Client: The target is a DUF4351 domain-containing protein from unclassified Boseongicola.

Target sequence: MRTLSEALAEQGRIEGIAEGKTAGIAEGKIAGIAEGKADTLLRLARLRFGEVSPAREEEIRSAATEQLDAWSEALIFAPDFDAVFEGSSRH

Starting minibinder sequence: SEEEDESGTAEGRRKKLRKILKALKELKKEITEEAKKNADDPDLREILESIANFIKKLIKLLEKALDDS

Predicted structure:
């Protein structure tokens, strides 16, 4: 037979597991979105500029989503690939 | 008239932007279809929809650039 104390402890454990699962899912969503944006940016760069160095590819794949947003938008108007990473104001 | 390699000209730039626009529309379509295939996984669907919205924004910028040039 379960006591009231045991029922409350079990409920707390279930809530803790749910919170941990939610946090893990949120981290996976952030990583998945960044990965998808990085892939999109690399496709655009290759279509427009022909090739992307391994160093630039790694930089893109490790960037936060906000940076990926900025680079992708700059890529549309930049005169060359290096200008994308300089903020594109001078070219 | 310079018809062989116009990548550095206004006409060549427009051709590349149109290729990019077409590629983005196809990619958005593929991602949207993948989200439909995984409708029973709301977390994956949210990831895919976020990427599709990002691509939609880039498509709008490209369309504006092509209209303004």
């Amino acid at each position: 037979m379960r006591t009231l104390s045991e029922a409350l402890a079990e409920q707390g454990r279930i809530e803790g597991i749910a919170e941990g699962k939610t946090a893990g899912i949120a981290e996976g969503k952030i990583a998945g979105i960044a990965e998808g944006k990085a892939d999109t940016l690399l496709r655009l760069a290759r279509l427009r500029f022909g090739e992307v160095s391994p160093a630039r590819e790694e930089e893109i794949r490790s960037a936060a989503t906000e940076q990926l947003d900025a680079w992708s938008e700059a890529l549309i108007f930049a005169p060359d690939f290096d200008a994308v990473f300089e903020g594109s104001s001078r070219h | 008239s310079e018809e062989e390699d116009e990548s550095g000209t206004a006409e060549g730039r427009r051709k590349k932007l149109r290729k990019i626009l077409k590629a983005l529309k196809e990619l958005k379509k593929e991602i949207t279809e993948e989200a439909k295939k995984n409708a029973d996984d709301p977390d994956l669907r949210e990831i895919l929809e976020s990427i599709a919205n990002f691509i939609k924004k880039l498509i709008k910028l490209l369309e504006k650039a092509l209209d303004d040039s």

Consultant: Every structure and outcome here is a computer prediction, not a measurement.

Client: The first change is I20L, in the binder's first helix, where Ile20 rests against the target's Arg48. What happens?

Consultant: The variant ranks better and becomes the baseline. Leu20 keeps that contact and adds the target's Leu44, although binder Lys16 loses its hydrogen bond to the Arg48 backbone. Leucine branches farther from the backbone than isoleucine, which probably helps it reach this nonpolar patch.

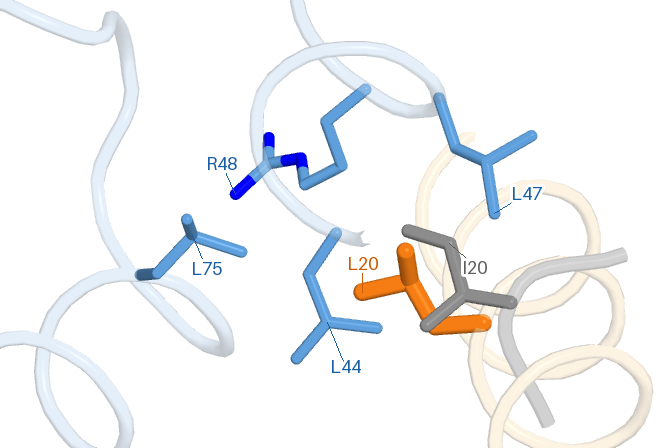
I20L beside target Leu44, Leu47 and Arg48, with the old side chain in gray, the new one in orange and target residues in blue. Throughout, dashed lines are the polar contacts of just the one model drawn; a bond that most other predictions lack is treated as absent in the text.

Client: In the binder's second helix, Ser50 touches the target's Ile33. How does S50W do?

Consultant: It comes out behind in the prediction, so serine stays. Trp50 still meets only Ile33, which suggests that the large ring adds bulk without finding a pocket to fill.

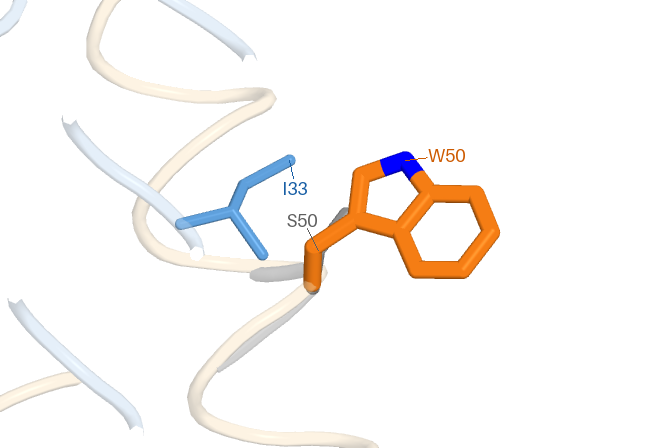
S50W near target Ile33, with the old binder laid onto the new pose.

Client: What about L58K? Leu58, also in the second helix, lies against the target's Ser72, Glu73 and Ile76.

Consultant: Predicted affinity falls, and leucine is retained. Lys58 still touches Ile76, hydrogen-bonds to Ser72 and forms a salt bridge with Glu73, while binder Leu61 picks up the target's Phe77. Partly burying a charge means stripping water from it, and the new bonds may not repay that cost.

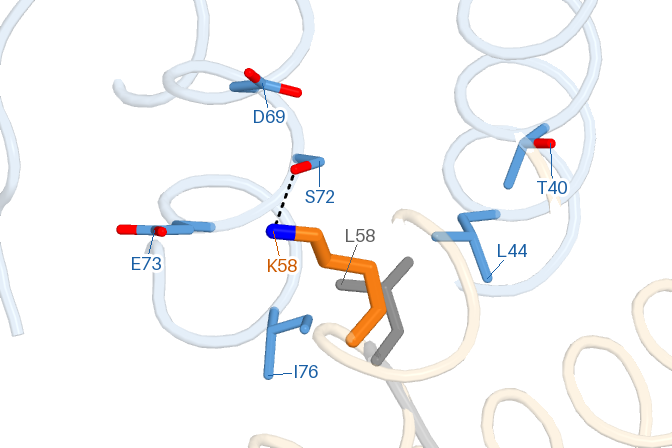
L58K among target residues including Ser72, Glu73 and Ile76.

Client: A turn away, binder Ile55 only grazes the target's Thr40. What does I55L do?

Consultant: It ranks worse and is dropped. Leu55 makes fuller contact with Thr40, and binder Lys57 gains a salt bridge to target Glu73, but binder Ile51 loses target Ile33. The helix may shift, trading useful packing for those gains.

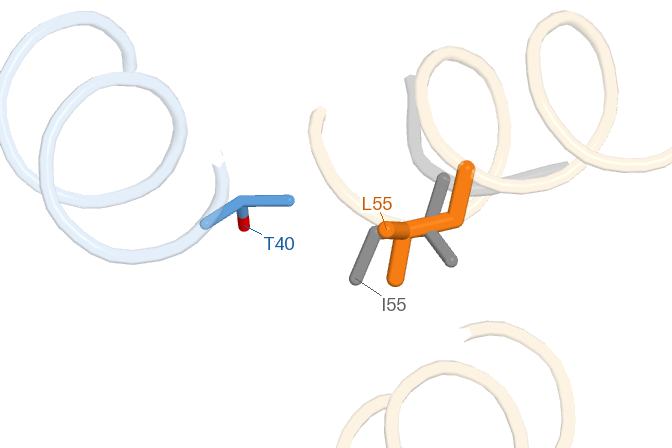
I55L next to target Thr40.

Client: The next variant pairs E2P with L27N. Binder Glu2 is in a loop with no lasting target contact, and Leu27, in the first helix, meets the target's Thr40 and Arg43.

Consultant: The pair comes out ahead in the prediction, and both changes enter the baseline. Pro2 likewise has no regular partner, while Asn27 replaces the leucine's packing with a hydrogen bond to Thr40. Giving that hydroxyl a polar partner is a plausible benefit, but neither change appears alone, so the credit cannot be assigned.

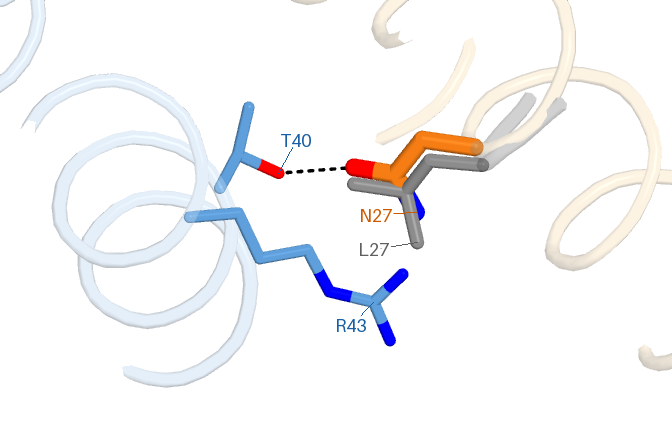
L27N with target Thr40 and Arg43.

Client: How about L20I with F54I? Binder Leu20 now touches the target's Leu44, Leu47 and Arg48. Phe54, in the second helix, sits among the target's Lys37, Thr40, Asp69 and Ser72.

Consultant: This ranks far worse, and neither change is kept. The binder cannot be placed reliably, so there are no new contacts to read. Going back to Ile20 undoes an earlier gain, and isoleucine probably fills the ring's space at 54 poorly, but their shares of the loss are unknown.

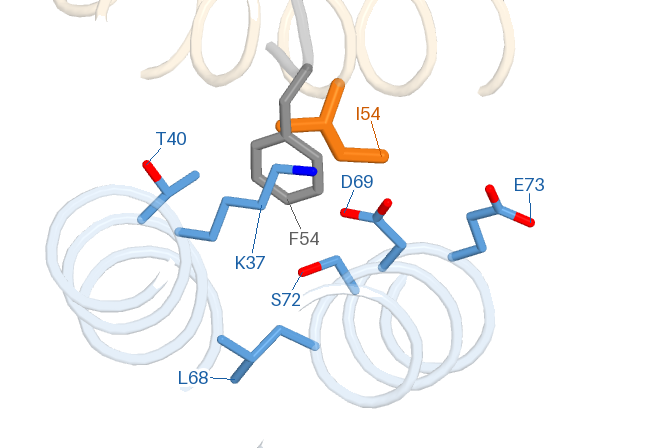
F54I among target residues including Lys37, Thr40, Asp69 and Ser72.

Client: And F54L alone, replacing the ring that contacts those same target residues?

Consultant: Predicted affinity falls sharply, so Phe54 stays. Leu54 holds on to the target's Lys37, Asp69 and Ser72 but misses Thr40, and binder Ile51 loses target Ile33. Added contacts from binder Lys57 to target Glu73 and from binder Leu58 to target Ile76 do not compensate. Being nonpolar seems insufficient here: the broad, flat ring probably spans the site as leucine cannot.

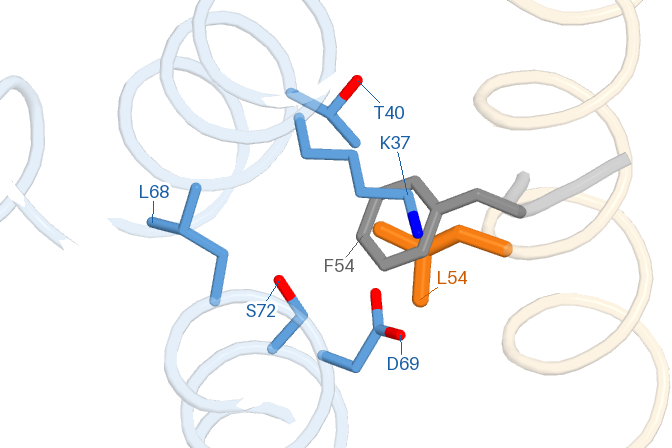
F54L with target Lys37, Thr40, Leu68, Asp69 and Ser72.

Client: In the first helix, binder Leu17 just brushes the target's Ile76. What comes of L17W?

Consultant: Predicted affinity rises, and Trp17 joins the baseline. It hydrogen-bonds to the backbone of Ile76 and leans on the target's Phe77. Tryptophan offers reach, an aromatic face and a ring NH donor, which probably let it use a patch that leucine falls short of.

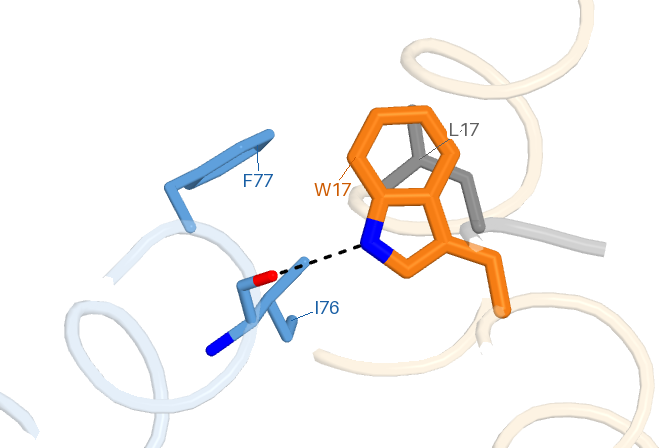
L17W beside target Ile76 and Phe77.

Client: Next are I47R and I51F together, in the second helix. Ile47 contacts the target's Lys29, Gly32 and Ile33, and Ile51 contacts its Ile33 and Gly36.

Consultant: The variant comes out far behind in the prediction, and both isoleucines remain. No trustworthy bound arrangement emerges. Glycines let a neighbouring helix approach closely, so a rigid ring at 51 may not fit, while arginine at 47 would put positive charge near the target's Lys29. Either or both could be responsible.

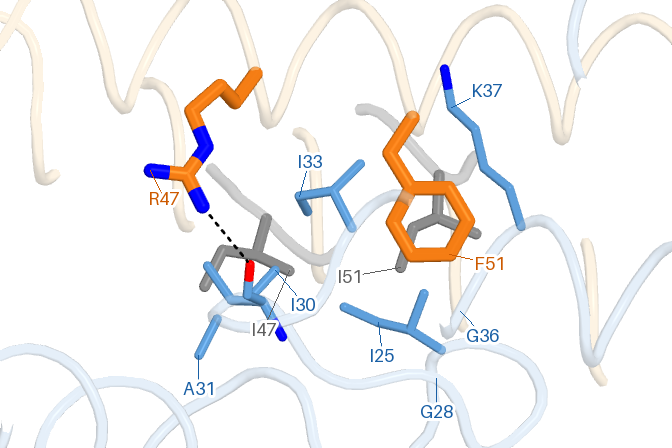
I47R and I51F near target residues including Gly28, Ile33 and Gly36.

Client: Farther along that helix, Leu61 lies against the target's Glu73, Ile76 and Phe77. How does L61I fare?

Consultant: It ranks better and is carried forward. Ile61 touches the same residues, so the contacts do not explain the gain. Its different branching may simply fit the surface more closely.

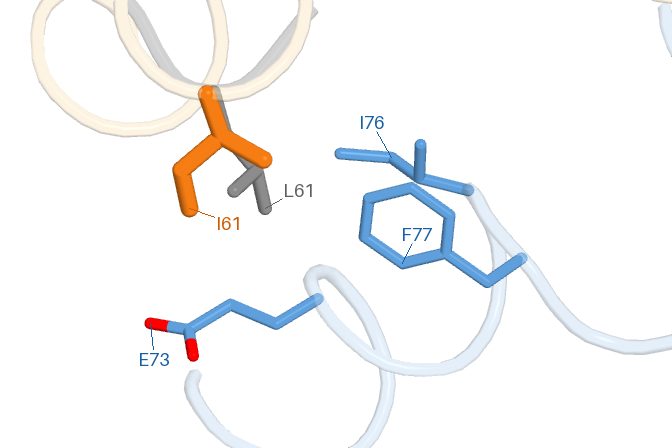
L61I with target Glu73, Ile76 and Phe77.

Client: What about D43E with I61P? Binder Asp43, early in the second helix, touches the target's Lys29 and forms a salt bridge with it, and Ile61 has the contacts just described.

Consultant: Together they are expected to hurt badly, so the baseline stands. Glu43 leaves Lys29 for the target's Ile25, and Pro61 only skims its Phe77. Binder Trp17 also loses its hydrogen bond to target Ile76, and binder Lys57 its salt bridge to target Glu73. Proline lacks the backbone NH that a helix relies on, making it a likely culprit, though its effect is not isolated.

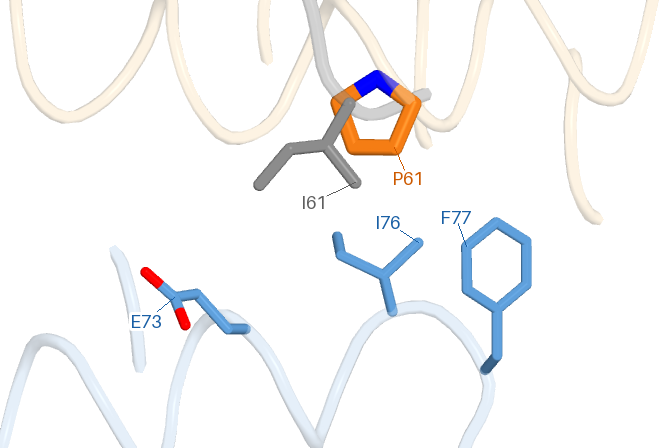
I61P beside target Glu73, Ile76 and Phe77.

Client: In the first helix, Leu24 rests on the target's Leu44, and Glu30 forms a salt bridge with its Arg43. What happens with L24Q plus E30P?

Consultant: The variant ranks worse and is set aside. Gln24 makes only glancing contact with the target's Thr40 and Leu44, and Pro30 has no consistent partner. Binder Trp17 and Asn27 lose their hydrogen bonds to the target, and Asn27 also loses a contact it has with Arg43 in the baseline. Binder Phe54 does gain target Leu41 and Leu68. Lost nonpolar packing, the missing salt bridge and a distorted helix could each contribute.

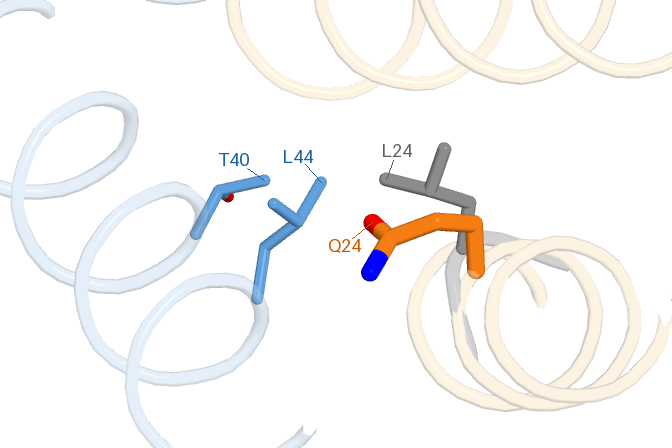
L24Q near target Thr40 and Leu44.

Client: Arg18, in the same binder helix, makes no lasting contact with the target. What does R18Q do?

Consultant: Predicted affinity is about the same, and the baseline keeps arginine. Gln18 does not engage the target either, which probably explains why removing the charge matters so little.

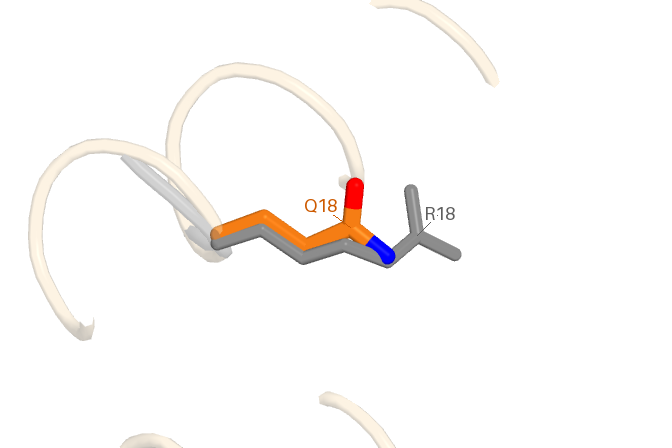
R18Q, with no target residue close enough to be drawn.

Client: Its neighbour Lys19 lies against the target's Leu47. How does K19L compare?

Consultant: It ranks about level, so Lys19 stays. Leu19 scarcely reaches Leu47. Lysine's long carbon chain may already supply what nonpolar contact is available here.

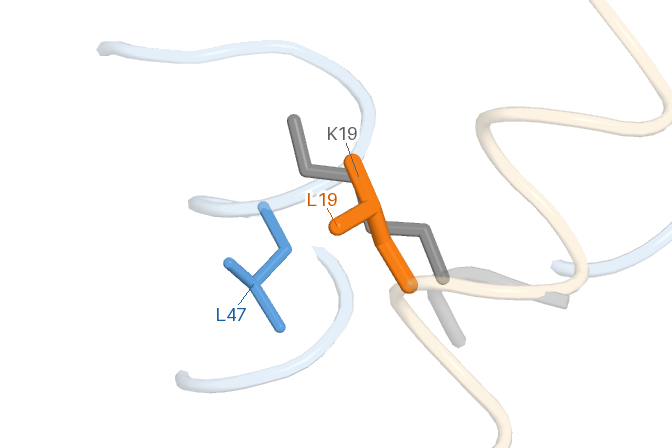
K19L next to target Leu47.

Client: And I51R with F54N? Binder Ile51 sits on the target's Ile33 and Gly36, and binder Phe54 on its Lys37, Thr40, Asp69 and Ser72.

Consultant: Predicted affinity falls steeply, and neither change is adopted. Arg51 touches Gly36, hydrogen-bonds to the backbone of target Gly32 and forms a salt bridge with target Glu35. Asn54 hydrogen-bonds to Lys37, but the ring's packing is gone. Polar groups also bond well with water, so these links probably gain too little to replace the buried nonpolar surface.

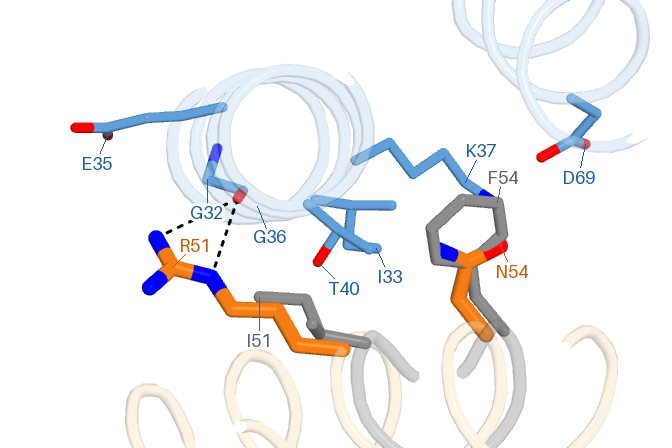
I51R and F54N among target residues including Gly32, Glu35, Gly36 and Lys37.

Client: What about L20K, where the binder's leucine meets the target's Leu44, Leu47 and Arg48?

Consultant: It ranks far worse, and Leu20 is retained. The prediction gives no dependable placement for the binder. Lysine would bring a positive charge against two leucines and beside an arginine, probably a poor match for a patch that accepts isoleucine and favors leucine.

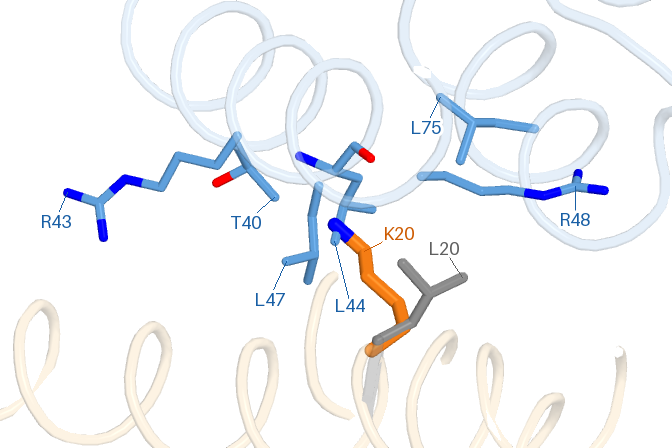
L20K laid onto the earlier design's pose, near target residues including Leu44, Leu47 and Arg48.

Client: How does I51M do alone, given binder Ile51's contacts with the target's Ile33 and Gly36?

Consultant: It comes out far behind in the prediction, so isoleucine stays. Met51 touches the target's Gly36 and Lys37 but no longer Ile33. Binder Ile47 loses target Gly32 and binder Asn27 loses target Arg43, although binder Asp43 gains target Ile25. Methionine is nonpolar too, so shape is the likely issue: its longer chain may upset the close seating of the helices.

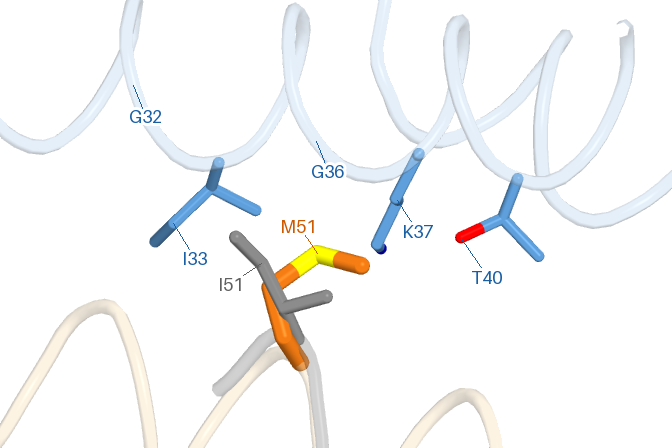
I51M with target Gly32, Ile33, Gly36, Lys37 and Thr40.

Client: Glu46, in the binder's second helix, touches the target's Lys29 and forms a salt bridge with it. What is the effect of E46Q?

Consultant: The ranking hardly moves, and Glu46 remains. Gln46 still lies against Lys29, with a hydrogen bond in place of the salt bridge. A neutral polar partner seems sufficient, perhaps because binder Asp43 already pairs with that charge.

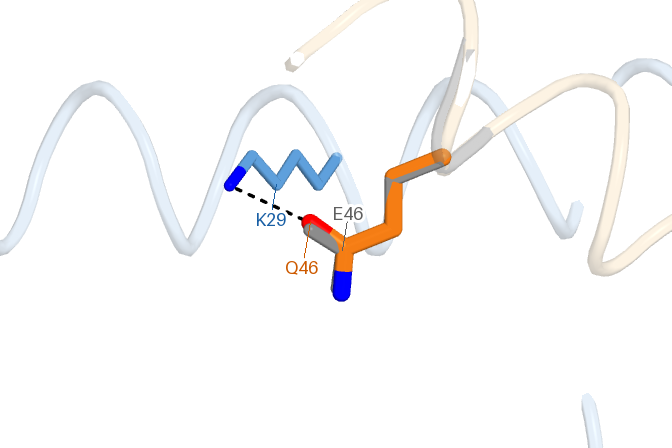
E46Q beside target Lys29.

Client: Which design is best overall?

Consultant: The one carrying E2P, L17W, I20L, L27N and L61I. It ranks far better than the start, and its interface is predicted with confidence.

Final sequence: SPEEDESGTAEGRRKKWRKLLKALKENKKEITEEAKKNADDPDLREILESIANFIKKLIKILEKALDDS

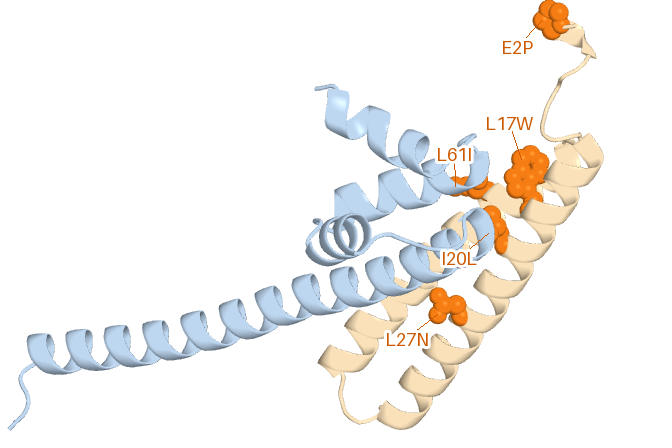
The whole final complex, with the target in pale blue, the binder in pale orange and side chains that differ from the start as orange spheres.

Client: So what does this target want from a binder?

Consultant: The predictions favor two helices bearing closely fitted nonpolar side chains. On the binder's second helix, that means aromatic Phe54 among the target's Lys37, Thr40, Asp69 and Ser72, and compact Ile51 against its Ile33 and Gly36, with binder Ile47 alongside. Leucine is preferred to lysine at binder position 58, and isoleucine to leucine at 55 and 61.

On the first helix, they favor Leu20 on the target's Leu44, Leu47 and Arg48, with binder Leu24 nearby, and Trp17 reaching the target's Ile76 and Phe77. Polar contacts border this core: binder Asn27 with target Thr40, binder Glu30 with target Arg43, binder Asp43 with target Lys29, and binder Lys57 with target Glu73. Their individual worth is untested, while binder positions 18, 19 and 46 tolerate the changes tried.

The predictions argue against lysine at 20 or 58, tryptophan at 50, a longer side chain at 51 and loss of the ring at 54. Proline within either helix also looks risky, though it appears there only in paired changes. Above all, they favor preserving the fit of the nonpolar core over trading it for extra hydrogen bonds or salt bridges.